Mutating a minibinder against an HDOD domain-containing protein

The target is a bacterial HDOD domain-containing protein.

Target sequence: MSQSSFNEHRLAQAKKIVGKITLPAQPGIVVEINKELNQEHPDFQNIAKLVAQDAGMAARVINVINSPFFGLARKVNSIAQALTLMGLENFKKVILTACLQEKFEGSSDTDKVFWSHSVHTAVVAESLAKANRAMLVAEAITPDQAYMAGLFHDISIPILLKKSADYAPFTGVAMSHKRDIIEEEDRLVGSDHCVVGGLLARSWSVPDPVCKAIIHHHASPAQLHEGAPVKLISLVQVADYIAYVYGYSIGKMDRIIEGEWDVDEWAENHDQTLDALHLGAEDLRDFKEEIFEQLHAEP

Starting binder sequence: MKKFSKEEKEKIARLFLKEVNKELDLGYKDEDYPKFTVEDFSPDSPLFKDIMEFLVEKDGLNAWEFKRLKKFFSIYILN

The two are predicted to dock like this:
């Protein structure tokens, strides 16, 4: 089967699965924020009121904002203060993070691992995008898109687990950086977490380049179609690697895959991914050390 | 790494400023961007220093991100 035919097959099978599952709805607060962002003069007080009316959401938003991942110089203790410091565009990112936390941060160890991995990948992808911002503007790729791509990249995993007991063996490998998992998933389960995740993200009105990055985050360069957002896909792949290895280092991820744990080995096998980001192996090693320090600072 | 023509360098620098302005509201309008040349993005320039200070203060740019962004302009845009 050609790569183009396999991708068409993936999409068709994913649509059947998505049509059979109850998708999480786009949160009403995200709809309201989007409406406000389209205004000539956005009303920050209106957004602050909407969030503050739900004490649980407000507390979760404050917790997300104050995490070390957002790099604020000082902690905030109110929604209005947060909006003043970061602006409405960045605040939307926080709301999406809080909404996903509410939906998927459960009491099980699997739910906690999924949430942790998703946030770590989002933070790492955003940092890579900020470091490459000048280069990425030509492709209209932003750090916020990188954050969303990282946050959503594995969103289908908890949903697939609920719908099929046959998916449980794939959970650990799917959250890893292993490239060739999607063909095995498709053969054994009938679809894969990447393409299902892309369709789920689309139902939340996630921008198309981000959805494509989710669909392709386990692809090798030879598997990408012409016009694929290679730089955004590459950001997610590097971030996925770093987040997975970090998760192992703190005892939350199992070492399920045998190769590509060492940064030099990973870099050697992912040279085109690194080239897309203008990173060498030494740059990647330095970045991994810096981001590990930042992630360890999380209380 | 890809070499950039003079025209590509100016386009990248102007798009970078436009994206930063959209995000941080530095006050630039569409008619302002063609007035900037690649030299305005020298790491020594007042414009570049102001942009980087805004990114650190408002966007939380960390030391590695700062270093890589500065390196990009020093090596690939100015040379």
């Amino acid at each position: 089967m050609s790569q183009s035919s396999f991708n068409e097959h993936r999409l068709a099978q994913a649509k059947k699965i998505v049509g059979k599952i109850t998708l999480p709805a786009q949160p009403g607060i995200v709809v309201e924020i989007n409406k406000e962002l389209n205004q000539e003069h956005p009303d920050f007080q209106n957004i602050a009121k909407l969030v503050a009316q739900d004490a649980g959401m407000a507390a979760r938003v404050i917790n997300v904002i104050n995490s070390p991942f957002f790099g604020l110089a000082r902690k905030v203790n109110s929604i209005a203060q947060a909006l003043t410091l970061m602006g409405l565009e960045n605040f939307k990112k926080v709301i999406l993070t809080a909404c996903l936390q509410e939906k998927f941060e459960g009491s099980s160890d699997t739910d906690k691992v999924f949430w942790s991995h998703s946030v770590h990948t989002a933070v790492v992808a955003e940092s890579l995008a900020k470091a490459n911002r000048a280069m990425l503007v030509a492709e209209a790729i932003t750090p916020d898109q990188a954050y969303m791509a990282g946050l959503f990249h594995d969103i289908s995993i908890p949903i697939l687990l609920k719908k099929s007991a046959d998916y449980a063996p794939f959970t650990g490998v799917a959250m890893s950086h292993k490239r060739d998992i999607i063909e095995e998933e498709d053969r054994l389960v009938g679809s894969d977490h990447c393409v299902v995740g892309g369709l789920l993200a689309r139902s939340w009105s996630v921008p198309d380049p981000v959805c494509k990055a989710i669909i392709h985050h386990h692809a090798s360069p030879a598997q990408l179609h012409e016009g694929a957002p290679v730089k955004l896909i590459s950001l997610v792949q590097v971030a996925d690697y770093i987040a997975y290895v970090y998760g192992y280092s703190i005892g939350k991820m199992d070492r399920i895959i045998e190769g590509e744990w060492d940064v030099d080995e990973w870099a050697e096998n992912h040279d085109q991914t690194l080239d897309a980001l203008h990173l060498g192996a030494e740059d990647l090693r330095d970045f991994k050390e810096e981001i590990f320090e930042q992630l360890h600072a999380e209380p | 790494m890809k070499k950039f023509s003079k025209e590509e360098k100016e386009k990248i620098a102007r798009l970078f400023l436009k994206e930063v302005n959209k995000e941080l509201d530095l006050g630039y309008k569409d008619e302002d961007y063609p007035k900037f040349t690649v030299e305005d993005f020298s790491p020594d320039s007042p414009l570049f220093k102001d942009i980087m200070e805004f990114l650190v203060e408002k966007d939380g740019l960390n030391a590695w991100e700062f270093k890589r962004l500065k390196k990009f302009f020093s090596i690939y845009i100015l040379n």

All structures here are computed rather than measured, and every verdict on binding is a prediction drawn from them.

1. Predicted binding after E23G is about unchanged. Glu23, in the binder's first helix, forms a salt bridge with target Arg133, whereas glycine makes no lasting contact. Binder Arg68 also loses its salt bridge to target Asp283, and binder Trp64 leaves target Leu128. These contacts appear dispensable here, but removing them brings no gain, so the starting design remains the baseline.

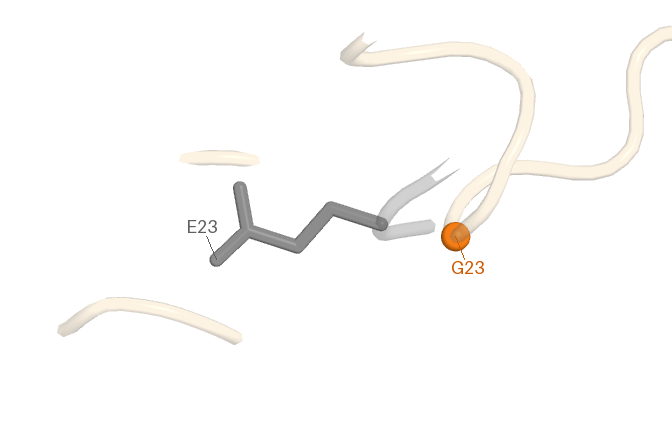
E23G, with the old binder laid onto the new pose, the old side chain gray and the new residue orange; target residues are blue in close-ups, but none is near enough to draw here. Here and below, any dashes link polar atoms that lie close in one sampled model; the discussion ignores those that don't recur across predictions.

2. I'd call E19Q/L69I a predicted winner for binding the target. In the binder's first helix, Gln19 rests against target Val137 as glutamate did, and adds hydrogen bonds to target Arg133 and the backbone of target Ile141. An amide can donate hydrogen bonds as well as accept them, which may explain the gain. Binder position 69, in the fourth helix, only grazes the target before and after, though its contribution cannot be separated out. Both mutations enter the baseline.

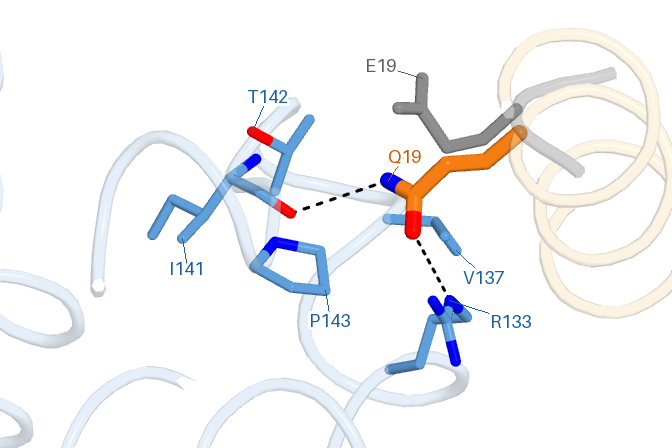
E19Q beside target Arg133, Val137, Ile141, Thr142 and Pro143.

3. With E65Q, predicted binding goes up. Glu65, in the binder's fourth helix, already hydrogen bonds to target Ser127 and lies against target Ala131. Gln65 does the same and also bonds to the serine's backbone, so a neutral amide seems to suit this spot better than a carboxylate. Elsewhere, binder Gln19 gains contact with target Thr142, and binder Trp64 loses contact with target Glu290. The mutation is kept.

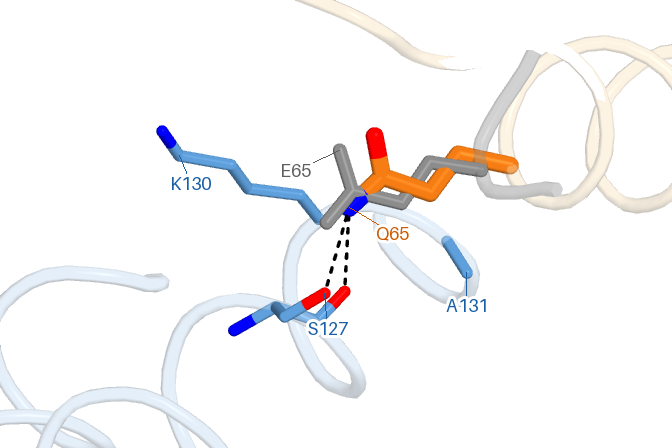
E65Q with target Ser127, Lys130 and Ala131.

4. Carrying F4Y/K11R, the binder is expected to attach more firmly. Phe4, in the binder's opening loop, has no stable partner, while tyrosine, with its added hydroxyl, hydrogen bonds to target His278. Binder Lys2 and Phe72 also settle against that histidine. In the first helix, binder Arg11 brushes target Ala138, where lysine made no lasting contact. Binder Trp64 regains target Glu290 but leaves target Leu279 and Asp283. The cluster around the histidine is a plausible source of the gain, although neither mutation is tested alone. Both join the baseline.

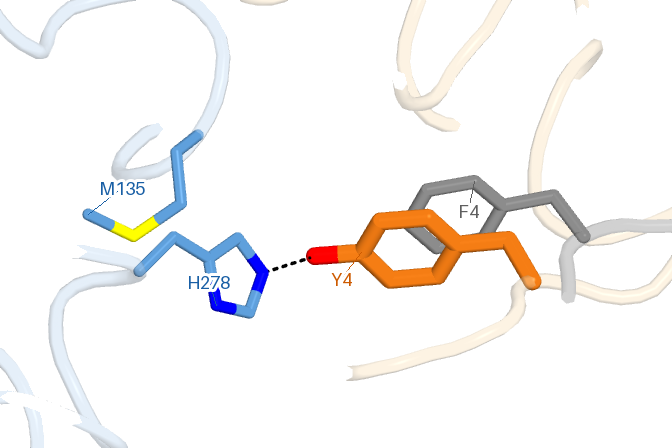
F4Y near target Met135 and His278.

5. Predicted binding after W64F is sharply reduced. Trp64, in the binder's fourth helix, lies against target Ala131, Phe287 and Glu290. With phenylalanine, the binder cannot be placed reliably on the target, so there are no new contacts to examine. The smaller ring may fill this site less well, at least with the neighboring binder residues as they are. The baseline keeps Trp64.

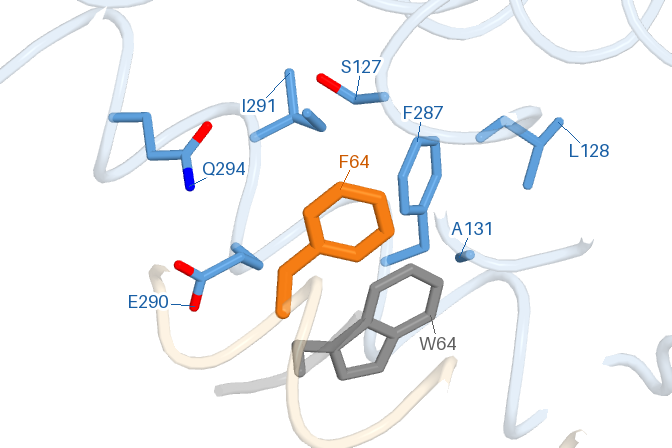
W64F among target residues including Leu128, Ala131, Phe287 and Glu290.

6. I'd call Q19F/Y76R a heavy loser for predicted binding. In the baseline, binder Gln19 touches target Val137 and bonds to the backbone of target Ile141, while binder Tyr76, in the fourth helix, leans on target His278. The variant has no dependable modeled arrangement. A rigid ring may fit poorly at position 19, or arginine may be a poor substitute for the ring at 76, and this pair cannot tell us which. Neither is kept.

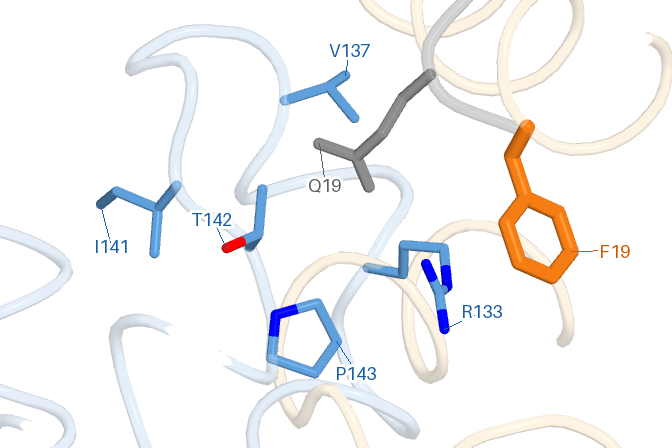
Q19F laid onto the baseline pose, near target Arg133, Val137 and Ile141.

7. With F16M/E23I/L55A/F73D, predicted binding goes far down. Binder Phe16 and Phe73 normally converge on target Ala134 from the first and fourth helices. Target Arg133 contacts binder Phe16, pairs with binder Glu23 and is grazed by Leu55 of the binder's third helix. No trustworthy complex emerges for the variant. Putting a charged aspartate into a nonpolar contact is a likely cost, but any of the mutations could contribute. The baseline stands.

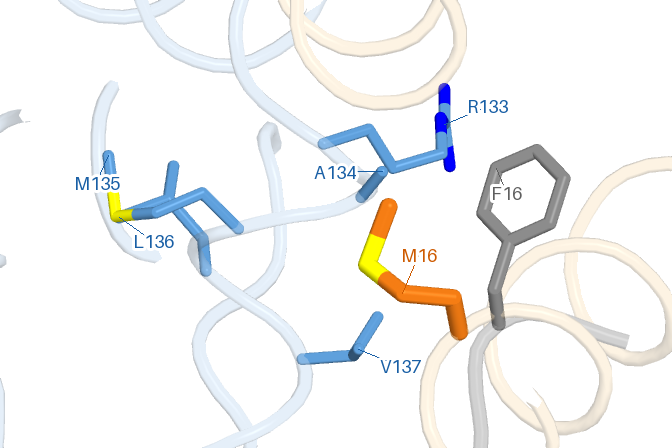
F16M laid onto the baseline pose, beside target residues Arg133 through Val137.

8. Carrying Q19L/L61F/R68H/I69T, the binder is expected to attach much less firmly. Arg68, in the binder's fourth helix, lies along target Ala131, hydrogen bonds to target Asn132 and the His278 backbone, and pairs with target Asp283. Histidine probably lacks the reach for this, and leucine at binder position 19 cannot make glutamine's side-chain hydrogen bond. Binder Leu61, in a loop, and Ile69 only skim the target near its Lys130. The variant's placement is too uncertain to assign blame, and it is set aside.

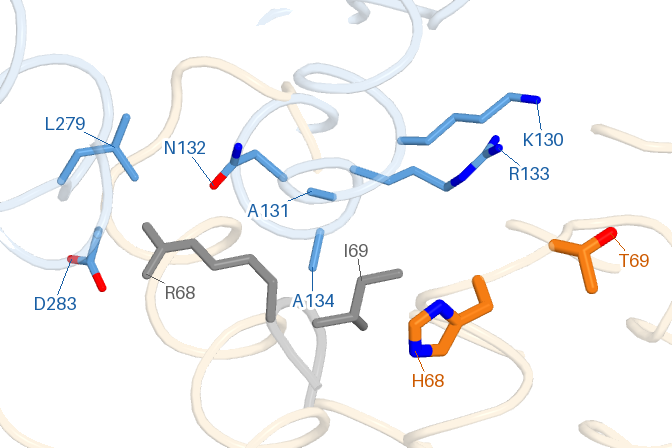
R68H/I69T laid onto the baseline pose, with target residues including Lys130, Ala131, Asn132 and Asp283.

9. Predicted binding after E23L/R68M is greatly reduced. Binder Leu23 loses the salt bridge to target Arg133. Binder Met68 sits against target Ala131 and Asp283 but lacks arginine's polar bonds. The whole binder shifts: its Gln19 and Asp59 lose hydrogen bonds to target Ile141 and Lys130, respectively, and its Trp64 leaves target Glu290. Since E23G was tolerated earlier, the cause may be leucine itself, or the loss of polar anchors at both positions together. The baseline is unchanged.

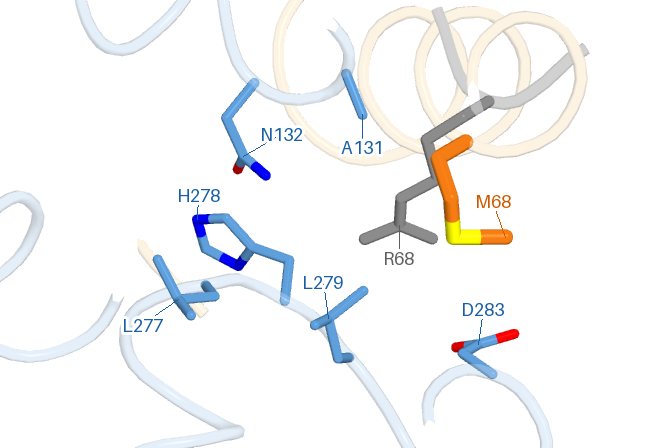
R68M in the E23L/R68M variant, with target Ala131, Asn132, His278 and Asp283.

10. I'd call Q19M/R68M roughly neutral for predicted binding. Binder Met19 gives up the bond to the target Ile141 backbone but lies against target Arg133 and Val137. Binder Met68 again meets target Ala131 and Asp283. Binder Leu15 gains target Ala138, and binder Trp64 trades target Glu290 for Leu279 and a hydrogen bond to the Asp283 backbone. The new contacts may offset the lost ones, and the result suggests that R68M alone does not explain the drop in variant 9. Neither mutation is adopted here.

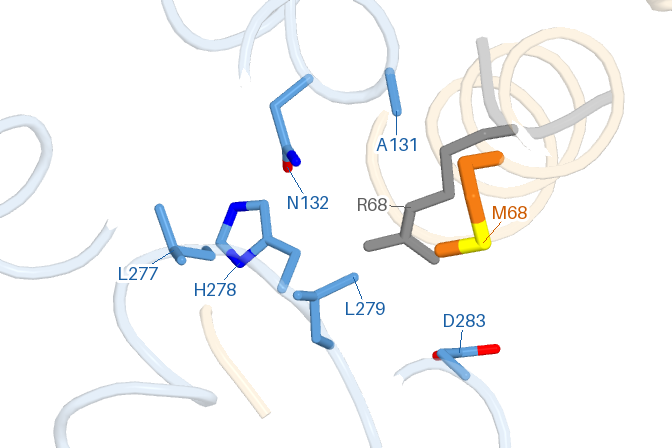
R68M in the Q19M/R68M variant, with target Ala131, Leu279 and Asp283.

11. With I12L/Y76S, predicted binding falls steeply. Ile12, in the binder's first helix, lightly touches target Ala134, Val137 and Ala138, and binder Tyr76 rests on target His278. The variant finds no convincing position on the target. Serine is probably too small to replace the ring, and variant 6 also lost Tyr76 and fared badly. Still, leucine's different branching could disturb the fit of the first helix. Both mutations are dropped.

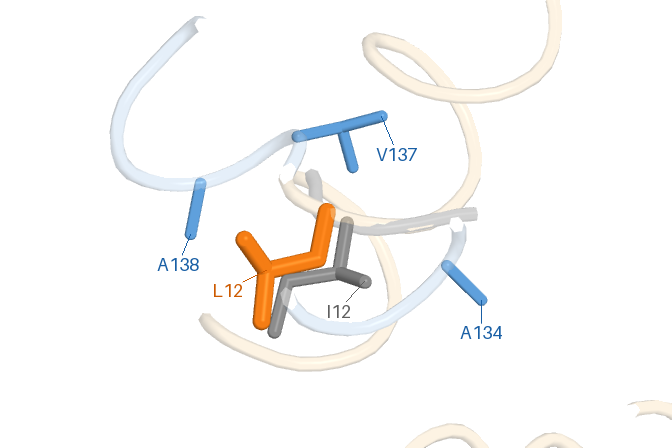
I12L laid onto the baseline pose, facing target Ala134, Val137 and Ala138.

12. Carrying L15F/F72Y, the binder is predicted to hold on far less firmly. Leu15, in its first helix, contacts target Val137, and Phe72, in its fourth, nestles among target Ala134, Met135 and His278. Both mutations enlarge side chains that already meet the target, and tyrosine adds a hydroxyl that is costly to bury without a partner. Crowding is a reasonable guess, with no reliable complex to confirm it. The baseline stays.

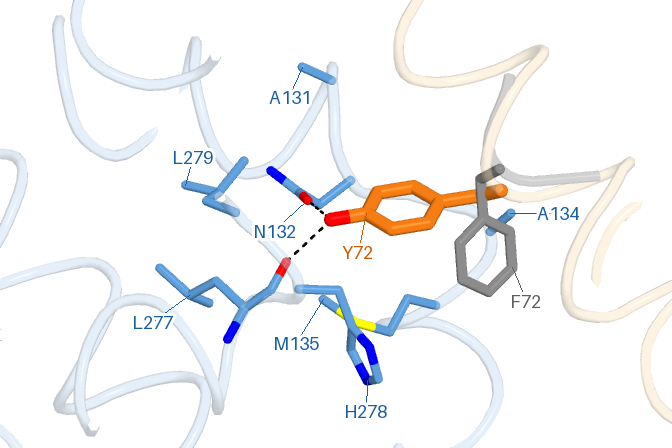
F72Y with target residues including Ala134, Met135 and His278.

13. Predicted binding after S5T/L61E/R68Q/Y76N is much reduced. Binder loop residues Thr5 and Glu61 make no lasting target contact. Binder Gln68 retains only target Ala131, and binder Asn76 scarcely reaches target His278. Binder Lys2 and Tyr4 also let go of that histidine, and binder Gln19 loses its bond to target Ile141. New contacts, including a salt bridge from binder Lys67 to target Asp286, apparently cannot make up for the unraveling around the histidine. None of these mutations is kept.

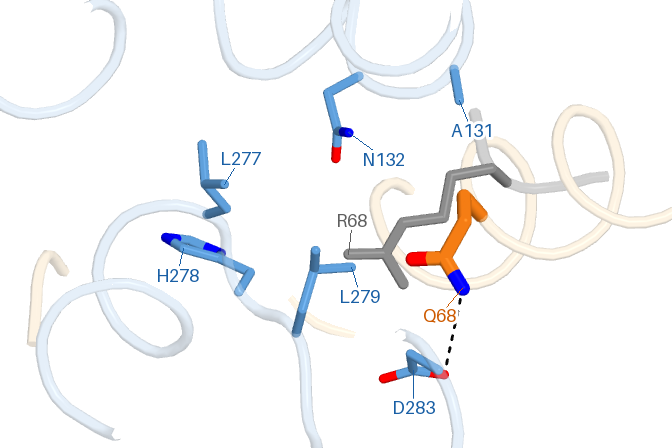
R68Q near target Ala131, Asn132, His278 and Asp283.

14. I'd call K22A/F54A/W64F/R68M a winner for predicted binding. Binder positions 22 and 54, in the first and third helices, have no stable target contact before or after. Binder Phe64 keeps tryptophan's target partners, Ala131, Phe287 and Glu290, and adds Asp283 and Asp286, while binder Met68 lies against target Ala131 and Asp283. Binder Ile12, Asn62 and Lys67 gain target Ala138, Glu290 and Asp286, respectively, although hydrogen bonds to target Ile141 and Lys130 are lost. Recall that W64F alone was strongly unfavorable. Methionine one turn away may let the smaller ring seat differently, or the alanines may act indirectly through the binder's fold. All four mutations enter the baseline.

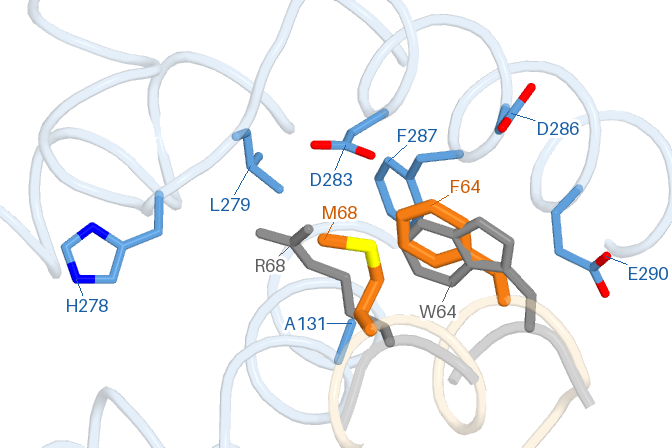
W64F/R68M with target residues including Ala131, Asp283, Asp286, Phe287 and Glu290.

Variant 14 is the best design overall. It carries F4Y/K11R/E19Q/K22A/F54A/W64F/E65Q/R68M/L69I, has a confidently modeled interface, and is predicted to bind far better than the start.

Final binder sequence: MKKYSKEEKERIARLFLKQVNAELDLGYKDEDYPKFTVEDFSPDSPLFKDIMEALVEKDGLNAFQFKMIKKFFSIYILN

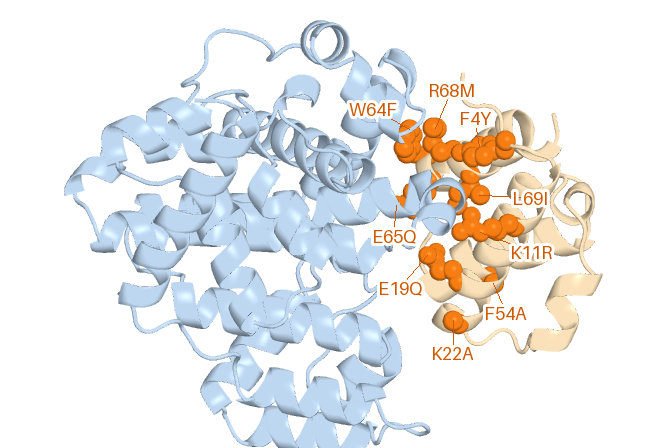
The whole final complex, with the target pale blue, the binder pale orange and side chains that differ from the start as orange spheres.

What does this target want? The predictions favor nonpolar side chains over the target's helical patch of Ala131, Ala134, Met135, Val137 and Ala138. The binder supplies Ile12, Leu15 and Phe16 from its first helix and Phe72 and Phe73 from its fourth. Beside the patch, they favor glutamine over glutamate at binder position 65, facing target Ser127, and probably at 19, facing target Arg133 and Val137. Around target His278 they favor aromatic rings, with binder Tyr4 providing a hydrogen bond and Phe72 and Tyr76 providing packing.

Toward the target helix running from Asp283 to Glu290, the favored arrangement is an aromatic residue at binder position 64 and a long side chain at 68. These are best judged together, since Phe64 succeeds only in the company of Met68, Ala22 and Ala54. Complementary charges line the edges: binder Glu23 and Asp59 meet the target's Arg133 and Lys130, and binder Lys67 and Lys71 meet its Asp286 and Asp283.

The predictions disfavor variants that replace binder Tyr76, enlarge Leu15 and Phe72, put a charge at 73 or a ring at 19, or shorten 68 to histidine or glutamine. Each of those changes came with other mutations, so treat them as cautions rather than isolated effects.